Q: The target is a histidine kinase from Duganella, possibly a single domain of it: MQTSYSSKRVLIVDDNAQAADVASELLDLCGYQTAVAYGGQQGLQAAASFAPDVILLDLGMPGMDGFQLAAALRARPDFRDVALVAFSAWGDNFTRQRTRAAGFDQHLTKPASLDEIVDTIAAACHA

The starting antibody Fv, with its heavy chain (HC) and light chain (LC) each numbered sequentially: VH: DVKLVESGGGLVKPGGSLKLSCAASGFTFSDSFMSWVRQTPEKRLEWVAIILRSESLKYYSDSVKGRFTISRDNAKNTLYLQMSSLKSEDTAMYYCTREERKPGTDAKYIYWGQGTSVTVSS VL: DIQMTQSPASLSASVGETVTITCRASGNVYGVLAWYQQKQGKSPQLLVYNANTLADGVPSRFSGSGSGTQYSLKINSLQPEDFGSYYCQHLRKPPWTFGGGTKLEIK

Computed backbone of the complex, before any changes:
């Protein structure tokens, strides 16, 4: 059993495996437990098995995209309290309104610095 | 047992260069984050640089950025610090450190080497 | 950058006393904080990790506590072997800054 300070659990969902793995390593560096999923279907599966506190979620994935995954998660009571952070190349007002309407707690625009990623995750799951 | 042994320190004039090495054993080197930390003559501890498992991911303190290069050779289980354009304020004991995430925990456990001394003096 | 302010800079105490060393962070470090003990002529050694968990082999008279920006190391029933220097370090995000250190001297 864990005998140390518990860190927050972050699931990264991004079909770009290199981007997902880099984000995971940076968050691990900053004290988070991390898991990665490389697509929307895998992300839904990983959310159930990993039990994250926050999901960093790419919007533009083939197949199940980020909005569809967010809707699937919000439809389930066991993910009611999970923070959703959109991670998108688009930071315009229309996209931000869409992510807010879809139930994302934060929106992070690509590319993002380590500080931006970490501060946004902290705001989403430590608030 | 985790073992970290630094070498390559010495006396060097300002503007000079040195390359430090840290020989590692007792753990899977390629899976670890590795850092250099230095202790000044005034006994202040300063983090210098870190290299992640993805060898291209490196971070440096502002005081050494552009002058020092951290690198690793996973085949030799060795961490390096190439120091260039050395200044008197770089005088310190240089330690190699390893960060481990303990199995079944989310905590960082830090291991220290014995240190190697660098003196930058005219 | 997150700065660590450690106090006191030096401390004298008698065997058997309880002492407390504090570190304040200029921003939230979320408990990702270590304490180190350094005896003269030796490298630092991990004493506490993750703010409140003792490293392997550390006596139970040591304890760490705190959250957010405020952290403490407490030494109950001080022993002669406890003199030396103590440092905190946050490990939240780069740069990983240290406190300025506390030199603990036994009266």
């Amino acid at each position: 059993m864990q005998t140390s300070y518990s860190s927050k659990r972050v699931l990264i969902v991004d079909d770009n495996a290199q981007a997902a793995d880099v984000a995971s390593e940076l968050l691990d560096l900053c004290g988070y437990q991390t898991a990665v999923a490389y697509g929307g279907q895998q992300g839904l599966q990983a959310a159930a098995s990993f039990a994250p506190d926050v999901i960093l979620l790419d919007l533009g994935m083939p197949g199940m995209d980020g909005f569809q995954l967010a809707a699937a998660l919000r439809a389930r009571p066991d993910f009611r309290d999970v923070a959703l952070v959109a991670f998108s190349a688009w930071g315009d007002n229309f996209t931000r309104q869409r992510t807010r309407a879809a139930g994302f707690d934060q929106h992070l625009t690509k590319p993002a610095s380590l500080d931006e990623i970490v501060d946004t995750i902290a705001a989403a799951c430590h608030a | 047992d985790v073992k970290l042994v630094e070498s390559g320190g010495g006396l060097v004039k300002p503007g000079g260069s040195l390359k430090l090495s840290c020989a590692a054993s007792g753990f899977t080197f390629s899976d670890s984050f590795m850092s250099w930390v230095r202790q000044t003559p005034e006994k202040r501890l300063e983090w210098v640089a870190i290299i992640l498992r993805s060898e291209s991911l490196k971070y440096y303190s502002d005081s050494v950025k552009g002058r020092f290069t951290i690198s690793r050779d996973n085949a030799k289980n060795t961490l390096y610090l190439q120091m260039s354009s050395l200044k008197s304020e770089d005088t310190a004991m240089y330690y190699c450190t390893r960060e481990e995430r303990k199995p079944g925990t989310d905590a960082k456990y830090i291991y220290w080497g014995q240190g190697t001394s660098v003196t930058v003096s005219s | 950058d997150i700065q660590m302010t450690q106090s006191p800079a030096s401390l004298s105490a008698s065997v058997g006393e309880t002492v407390t060393i504090t570190c304040r962070a200029s921003g939230n470090v979320y408990g990702v904080l270590a304490w180190y003990q350094q005896k003269q002529g030796k490298s630092p050694q991990l004493l506490v990790y993750n703010a409140n968990t003792l490293a392997d082999g550390v006596p139970s008279r040591f304890s760490g506590s705190g959250s957010g920006t405020q952290y403490s190391l407490k030494i109950n029933s001080l022993q002669p072997e406890d003199f030396g220097s103590y440092y905190c370090q946050h490990l939240r995000k780069p740069p990983w800054t240290f406190g300025g250190g506390t030199k603990l001297e036994i009266k």

A: All structures and binding effects here, however plausible, are predictions rather than measurements.

Q: Does the mutant with F to A at HC position 33 lose affinity for the target?

A: No, predicted affinity is preserved. In CDR-H1, F33 lies against the target's helical residues E25, D28 and L29, while alanine reaches only L29. HC R53 and HC S54 lose some polar contacts, but HC I50 and HC L52 gain packing, which may compensate. The starting design remains the template.

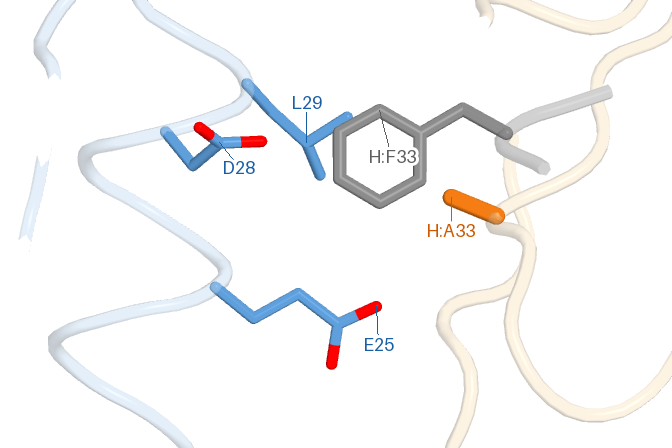
F to A at HC position 33, with the old side chain in gray, the new in orange, and target E25, D28 and L29 in blue. Throughout, dashed lines are the polar contacts of just the one model drawn; only those that persist from model to model count as bonds in the text.

Q: Does Y to L at LC position 30 make the antibody bind better?

A: No, it is predicted to bind worse. This CDR-L1 tyrosine rests on target A122 and H126. Leucine leaves that helix and only grazes target Y5 and S6, so the ring's reach probably matters.

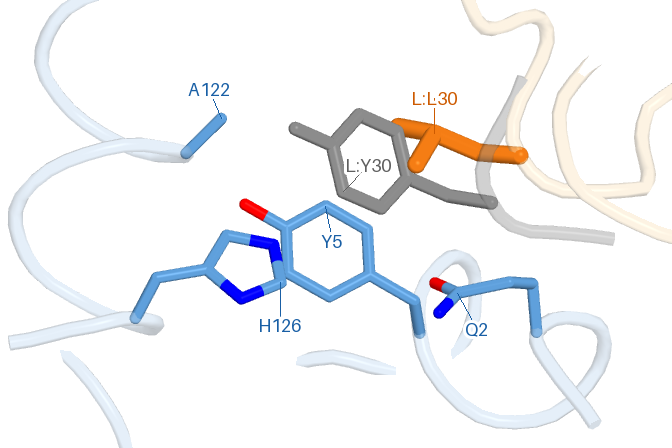
Y to L at LC position 30, with target Q2, Y5, A122 and H126.

Q: Which way does affinity move with R to Q at HC position 53?

A: Sharply downward, in the prediction. This CDR-H2 arginine forms salt bridges with target E25 and D28, and neutral glutamine cannot pair with their charges. The mutant has no reliable modelled pose, so its own contacts are unknown.

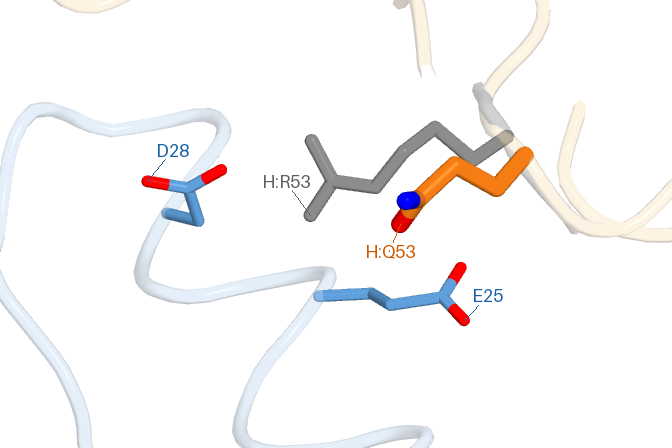
R to Q at HC position 53, with target E25 and D28.

Q: Take F to W at HC position 33, S to N at HC 54 and A to P at HC 107. Is the effect enhancing, neutral or detrimental?

A: Detrimental to predicted affinity. HC W33 keeps the old packing and adds a hydrogen bond to target E25, but HC N54 loses serine's side-chain bond to that residue. HC 107 makes no lasting contact before or after, though neighboring HC K108 loses its bond to the backbone of target L29. No single mutation can be blamed.

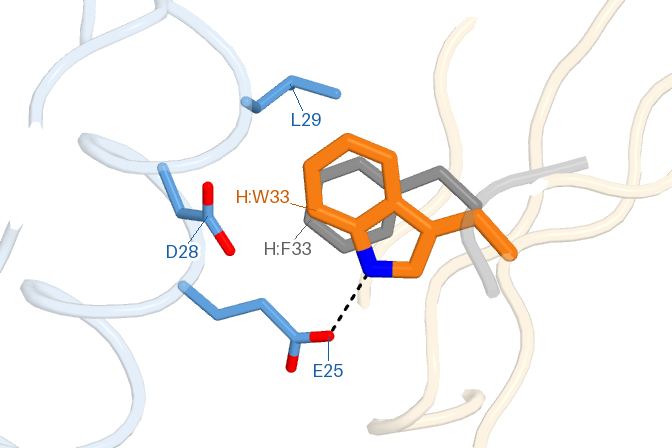
F to W at HC position 33, with target E25, D28 and L29.

Q: Is binding enhanced by R to L at HC position 101?

A: No, predicted binding is greatly diminished, and the pose becomes uncertain. This CDR-H3 arginine makes a salt bridge with target D28 and hydrogen bonds to the backbone of target D28 and Y32. A leucine side chain can do neither, which likely explains the drop.

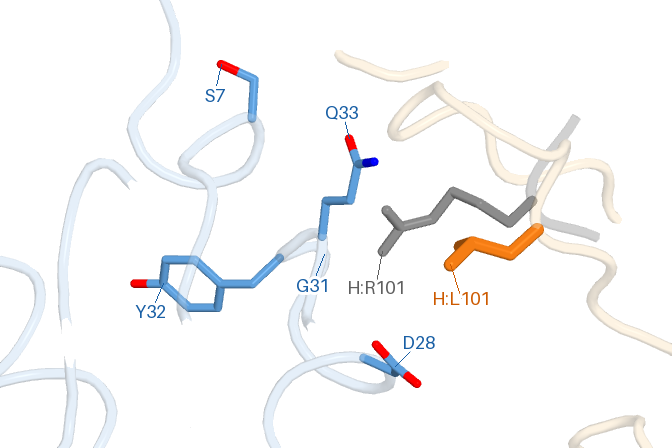
R to L at HC position 101, with target S7, D28, G31, Y32 and Q33.

Q: Does the mutant with R to N at HC position 53 lose affinity?

A: Yes, a great deal of predicted affinity is lost, again without a trustworthy pose. Asparagine, like glutamine, is polar but uncharged and shorter than arginine. Target E25 and D28 seem to need a long, positive partner.

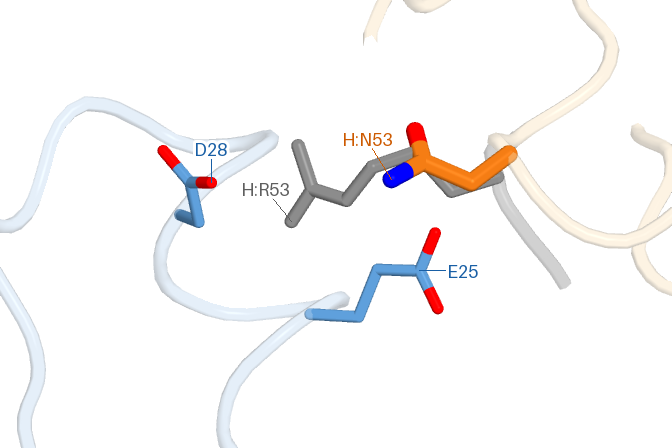
R to N at HC position 53, laid onto the template's pose, with target E25 and D28.

Q: Does combining R to M at HC position 101, Y to I at LC 30 and N to A at LC 50 improve binding?

A: No, predicted binding is far worse, with no dependable pose. The mutations remove the salt bridge to target D28, the ring on target A122 and H126, and a CDR-L2 hydrogen bond to the backbone of target Y5. Their shares cannot be separated, though the first two positions also suffer when mutated alone.

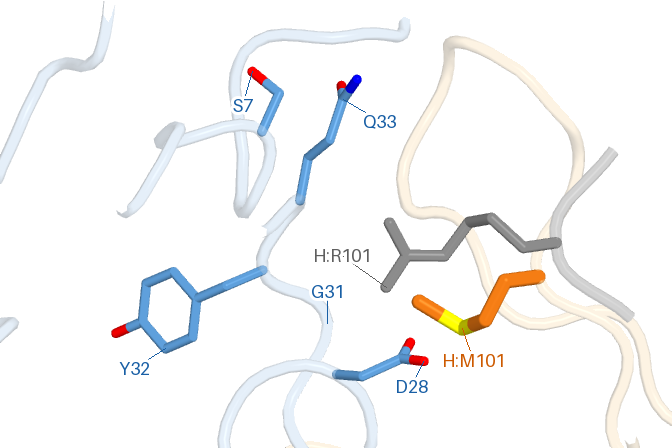
R to M at HC position 101, with target S7, D28, G31, Y32 and Q33.

Q: Which direction does affinity take with R to Y at LC position 92?

A: Upward, as modelled. In CDR-L3, tyrosine gives up arginine's hydrogen bond to the backbone of target C30, but still bonds to and packs against target Y32, and adds contact with target V118. A ring plausibly suits this partly hydrophobic spot. LC A51, G66 and S67 also engage target Y5. This mutant becomes the template.

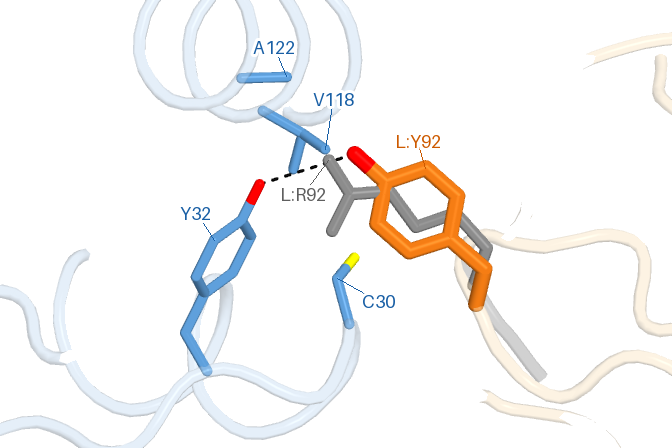
R to Y at LC position 92, with target C30, Y32, V118 and A122.

Q: How would you classify S to T at HC position 54, Y to F at HC 59 and Y to H at LC 92 together?

A: Enhancing, by prediction. HC T54 keeps both hydrogen bonds to target E25, and HC F59 covers target L26, L29 and L114 just as tyrosine does. LC H92 stays against target Y32 and V118, trading the bond to Y32 for one to the backbone of target C30. The contacts don't single out a cause, and all three mutations enter the template.

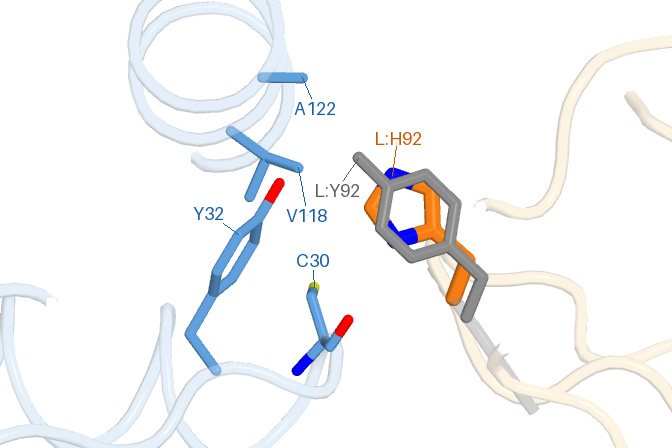
Y to H at LC position 92, with target C30, Y32, V118 and A122.

Q: Is binding enhanced by K to H at LC position 93?

A: No, predicted binding is diminished. This CDR-L3 lysine forms salt bridges with target D115 and D119. Histidine keeps the packing on target D115 and V118 but, being mostly neutral, offers only a hydrogen bond to D115. A new bond from LC H92 to target D119 apparently cannot replace the charge pairing.

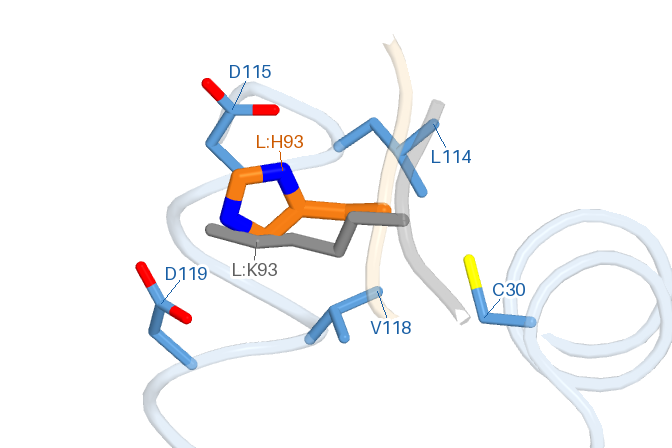
K to H at LC position 93, with target C30, L114, D115, V118 and D119.

Q: Is affinity lost with F to L at HC position 33, G to H at HC 104 and P to A at LC 94?

A: Yes, the predicted loss is large. HC L33 reaches only target L29, HC H104 loses glycine's faint contact with target Q33, and LC A94 lets go of target L114. HC L52 and HC F59 also come off target L29. Since alanine is tolerated at HC 33, losing that ring is probably not the whole explanation.

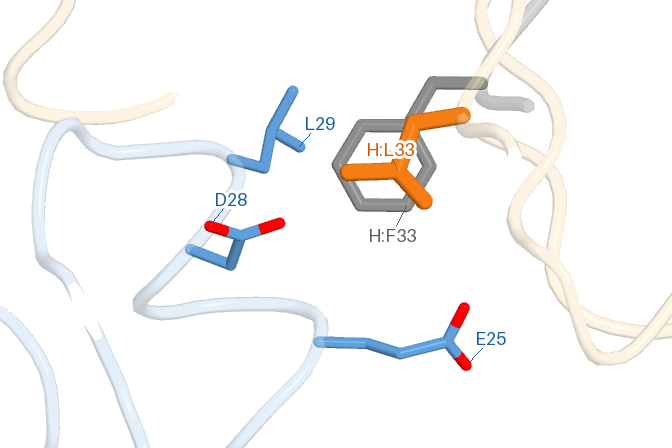
F to L at HC position 33, with target E25, D28 and L29.

Q: Does F to A at HC position 33 make the current template bind better?

A: No, predicted binding stays about the same. Alanine again keeps only target L29, while HC I50 moves onto that leucine and HC L52 onto target L26. Neighbors seem able to cover for the missing ring. The template is unchanged.

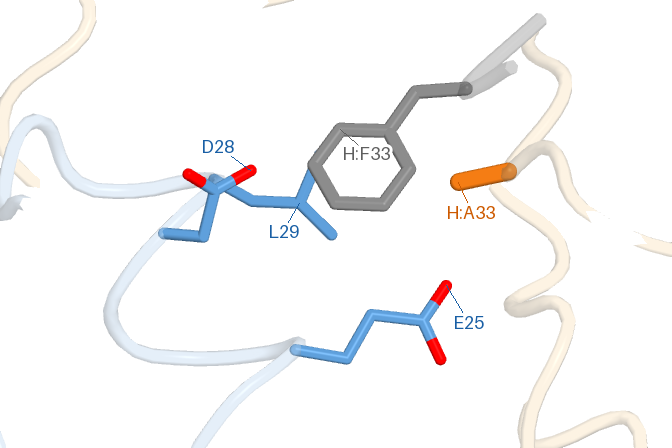
F to A at HC position 33, with target E25, D28 and L29.

Q: Where does affinity go with L to A at HC position 52, T to I at HC 54 and F to D at HC 59?

A: Steeply downward, as computed. In CDR-H2, A52 no longer reaches target L29, I54 has no hydroxyl for target E25, and D59 abandons target L26, L29 and L114. Stripping hydrophobic cover and adding a negative charge near an acidic surface could both contribute.

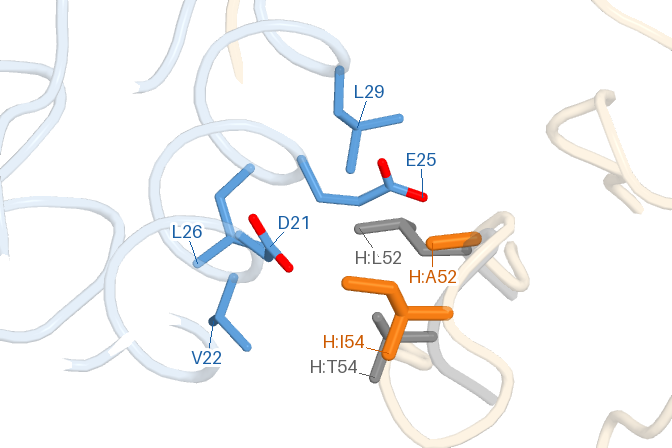
T to I at HC position 54 and L to A at HC 52, with target D21, V22, E25, L26 and L29.

Q: Are L to I at LC position 91 and W to F at LC 96 together enhancing, neutral or detrimental?

A: Neutral for predicted affinity. LC 91 only brushes the target either way, and LC F96 lies against target L29 as tryptophan does. These conservative CDR-L3 mutations seem to preserve the fit, and the template stays.

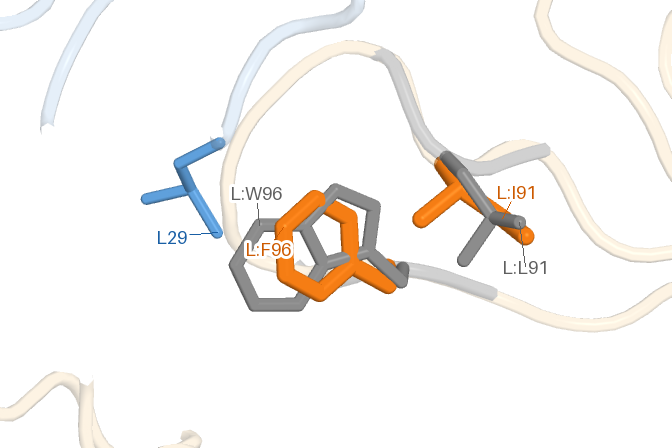
L to I at LC position 91 and W to F at LC 96, with target L29.

Q: Is binding enhanced by L to A at HC position 52, G to E at HC 104 and K to N at LC 93?

A: No, predicted binding is much diminished. HC A52 loses target L29, HC E104 finds no stable partner, and LC N93 forfeits the salt bridges to target D115 and D119. HC F33, R53 and T54 also loosen their hold on target E25. The lost charge fits the earlier histidine result, but is not isolated here.

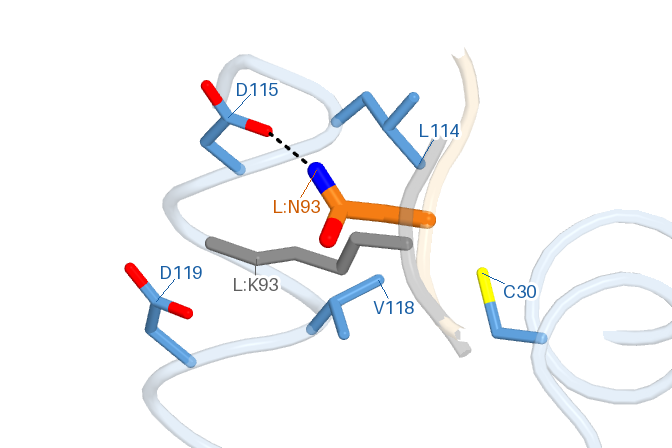
K to N at LC position 93, with target C30, L114, D115, V118 and D119.

Q: Does the mutant with F to W at HC position 33 and W to R at LC 96 lose affinity?

A: No, it gains predicted affinity and becomes the template. HC W33 keeps the packing on target E25, D28 and L29, and its ring NH can account for a new hydrogen bond to E25. LC R96 trades packing on target L29 for a bond to its backbone, while LC P94 moves against that leucine. Neither mutation earns the credit alone, and HC W33 also appears in an earlier, lower-ranked mutant.

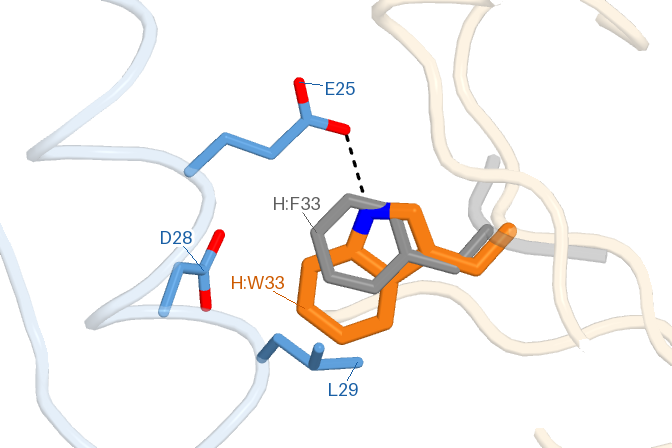
F to W at HC position 33, with target E25, D28 and L29.

Q: Which design is best overall?

A: That last mutant, with a confidently modelled interface and far better predicted binding than the start. It carries HC W33, T54 and F59, plus LC H92 and R96: VH: DVKLVESGGGLVKPGGSLKLSCAASGFTFSDSWMSWVRQTPEKRLEWVAIILRTESLKFYSDSVKGRFTISRDNAKNTLYLQMSSLKSEDTAMYYCTREERKPGTDAKYIYWGQGTSVTVSS VL: DIQMTQSPASLSASVGETVTITCRASGNVYGVLAWYQQKQGKSPQLLVYNANTLADGVPSRFSGSGSGTQYSLKINSLQPEDFGSYYCQHLHKPPRTFGGGTKLEIK

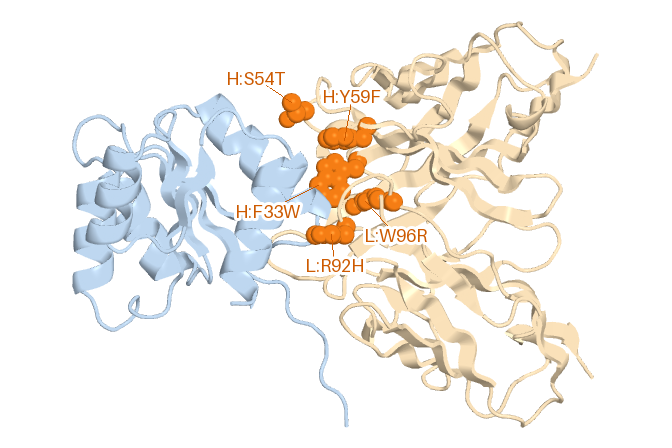
The final complex, with the target pale blue, the antibody pale orange, and side chains that differ from the start as orange spheres.

Q: What does this target want from a binder?

A: The predictions favor positive charges on its acidic patches: arginines at HC 53 and HC 101 for target E25 and D28, and lysine at LC 93 for target D115 and D119. They favor hydrophobic cover from HC L52, HC F59 and LC P94 over target L26, L29 and L114, and a small hydroxyl side chain at HC 54, though that evidence comes from combined mutations. Rings suit LC 30, against target A122 and H126, and LC 92, near target Y32 and V118. HC 33 and LC 96 allow more variety, with tryptophan and arginine the best pairing seen. Avoid neutralizing the three key charges, replacing the LC 30 ring with an aliphatic side chain, or thinning the hydrophobic cover.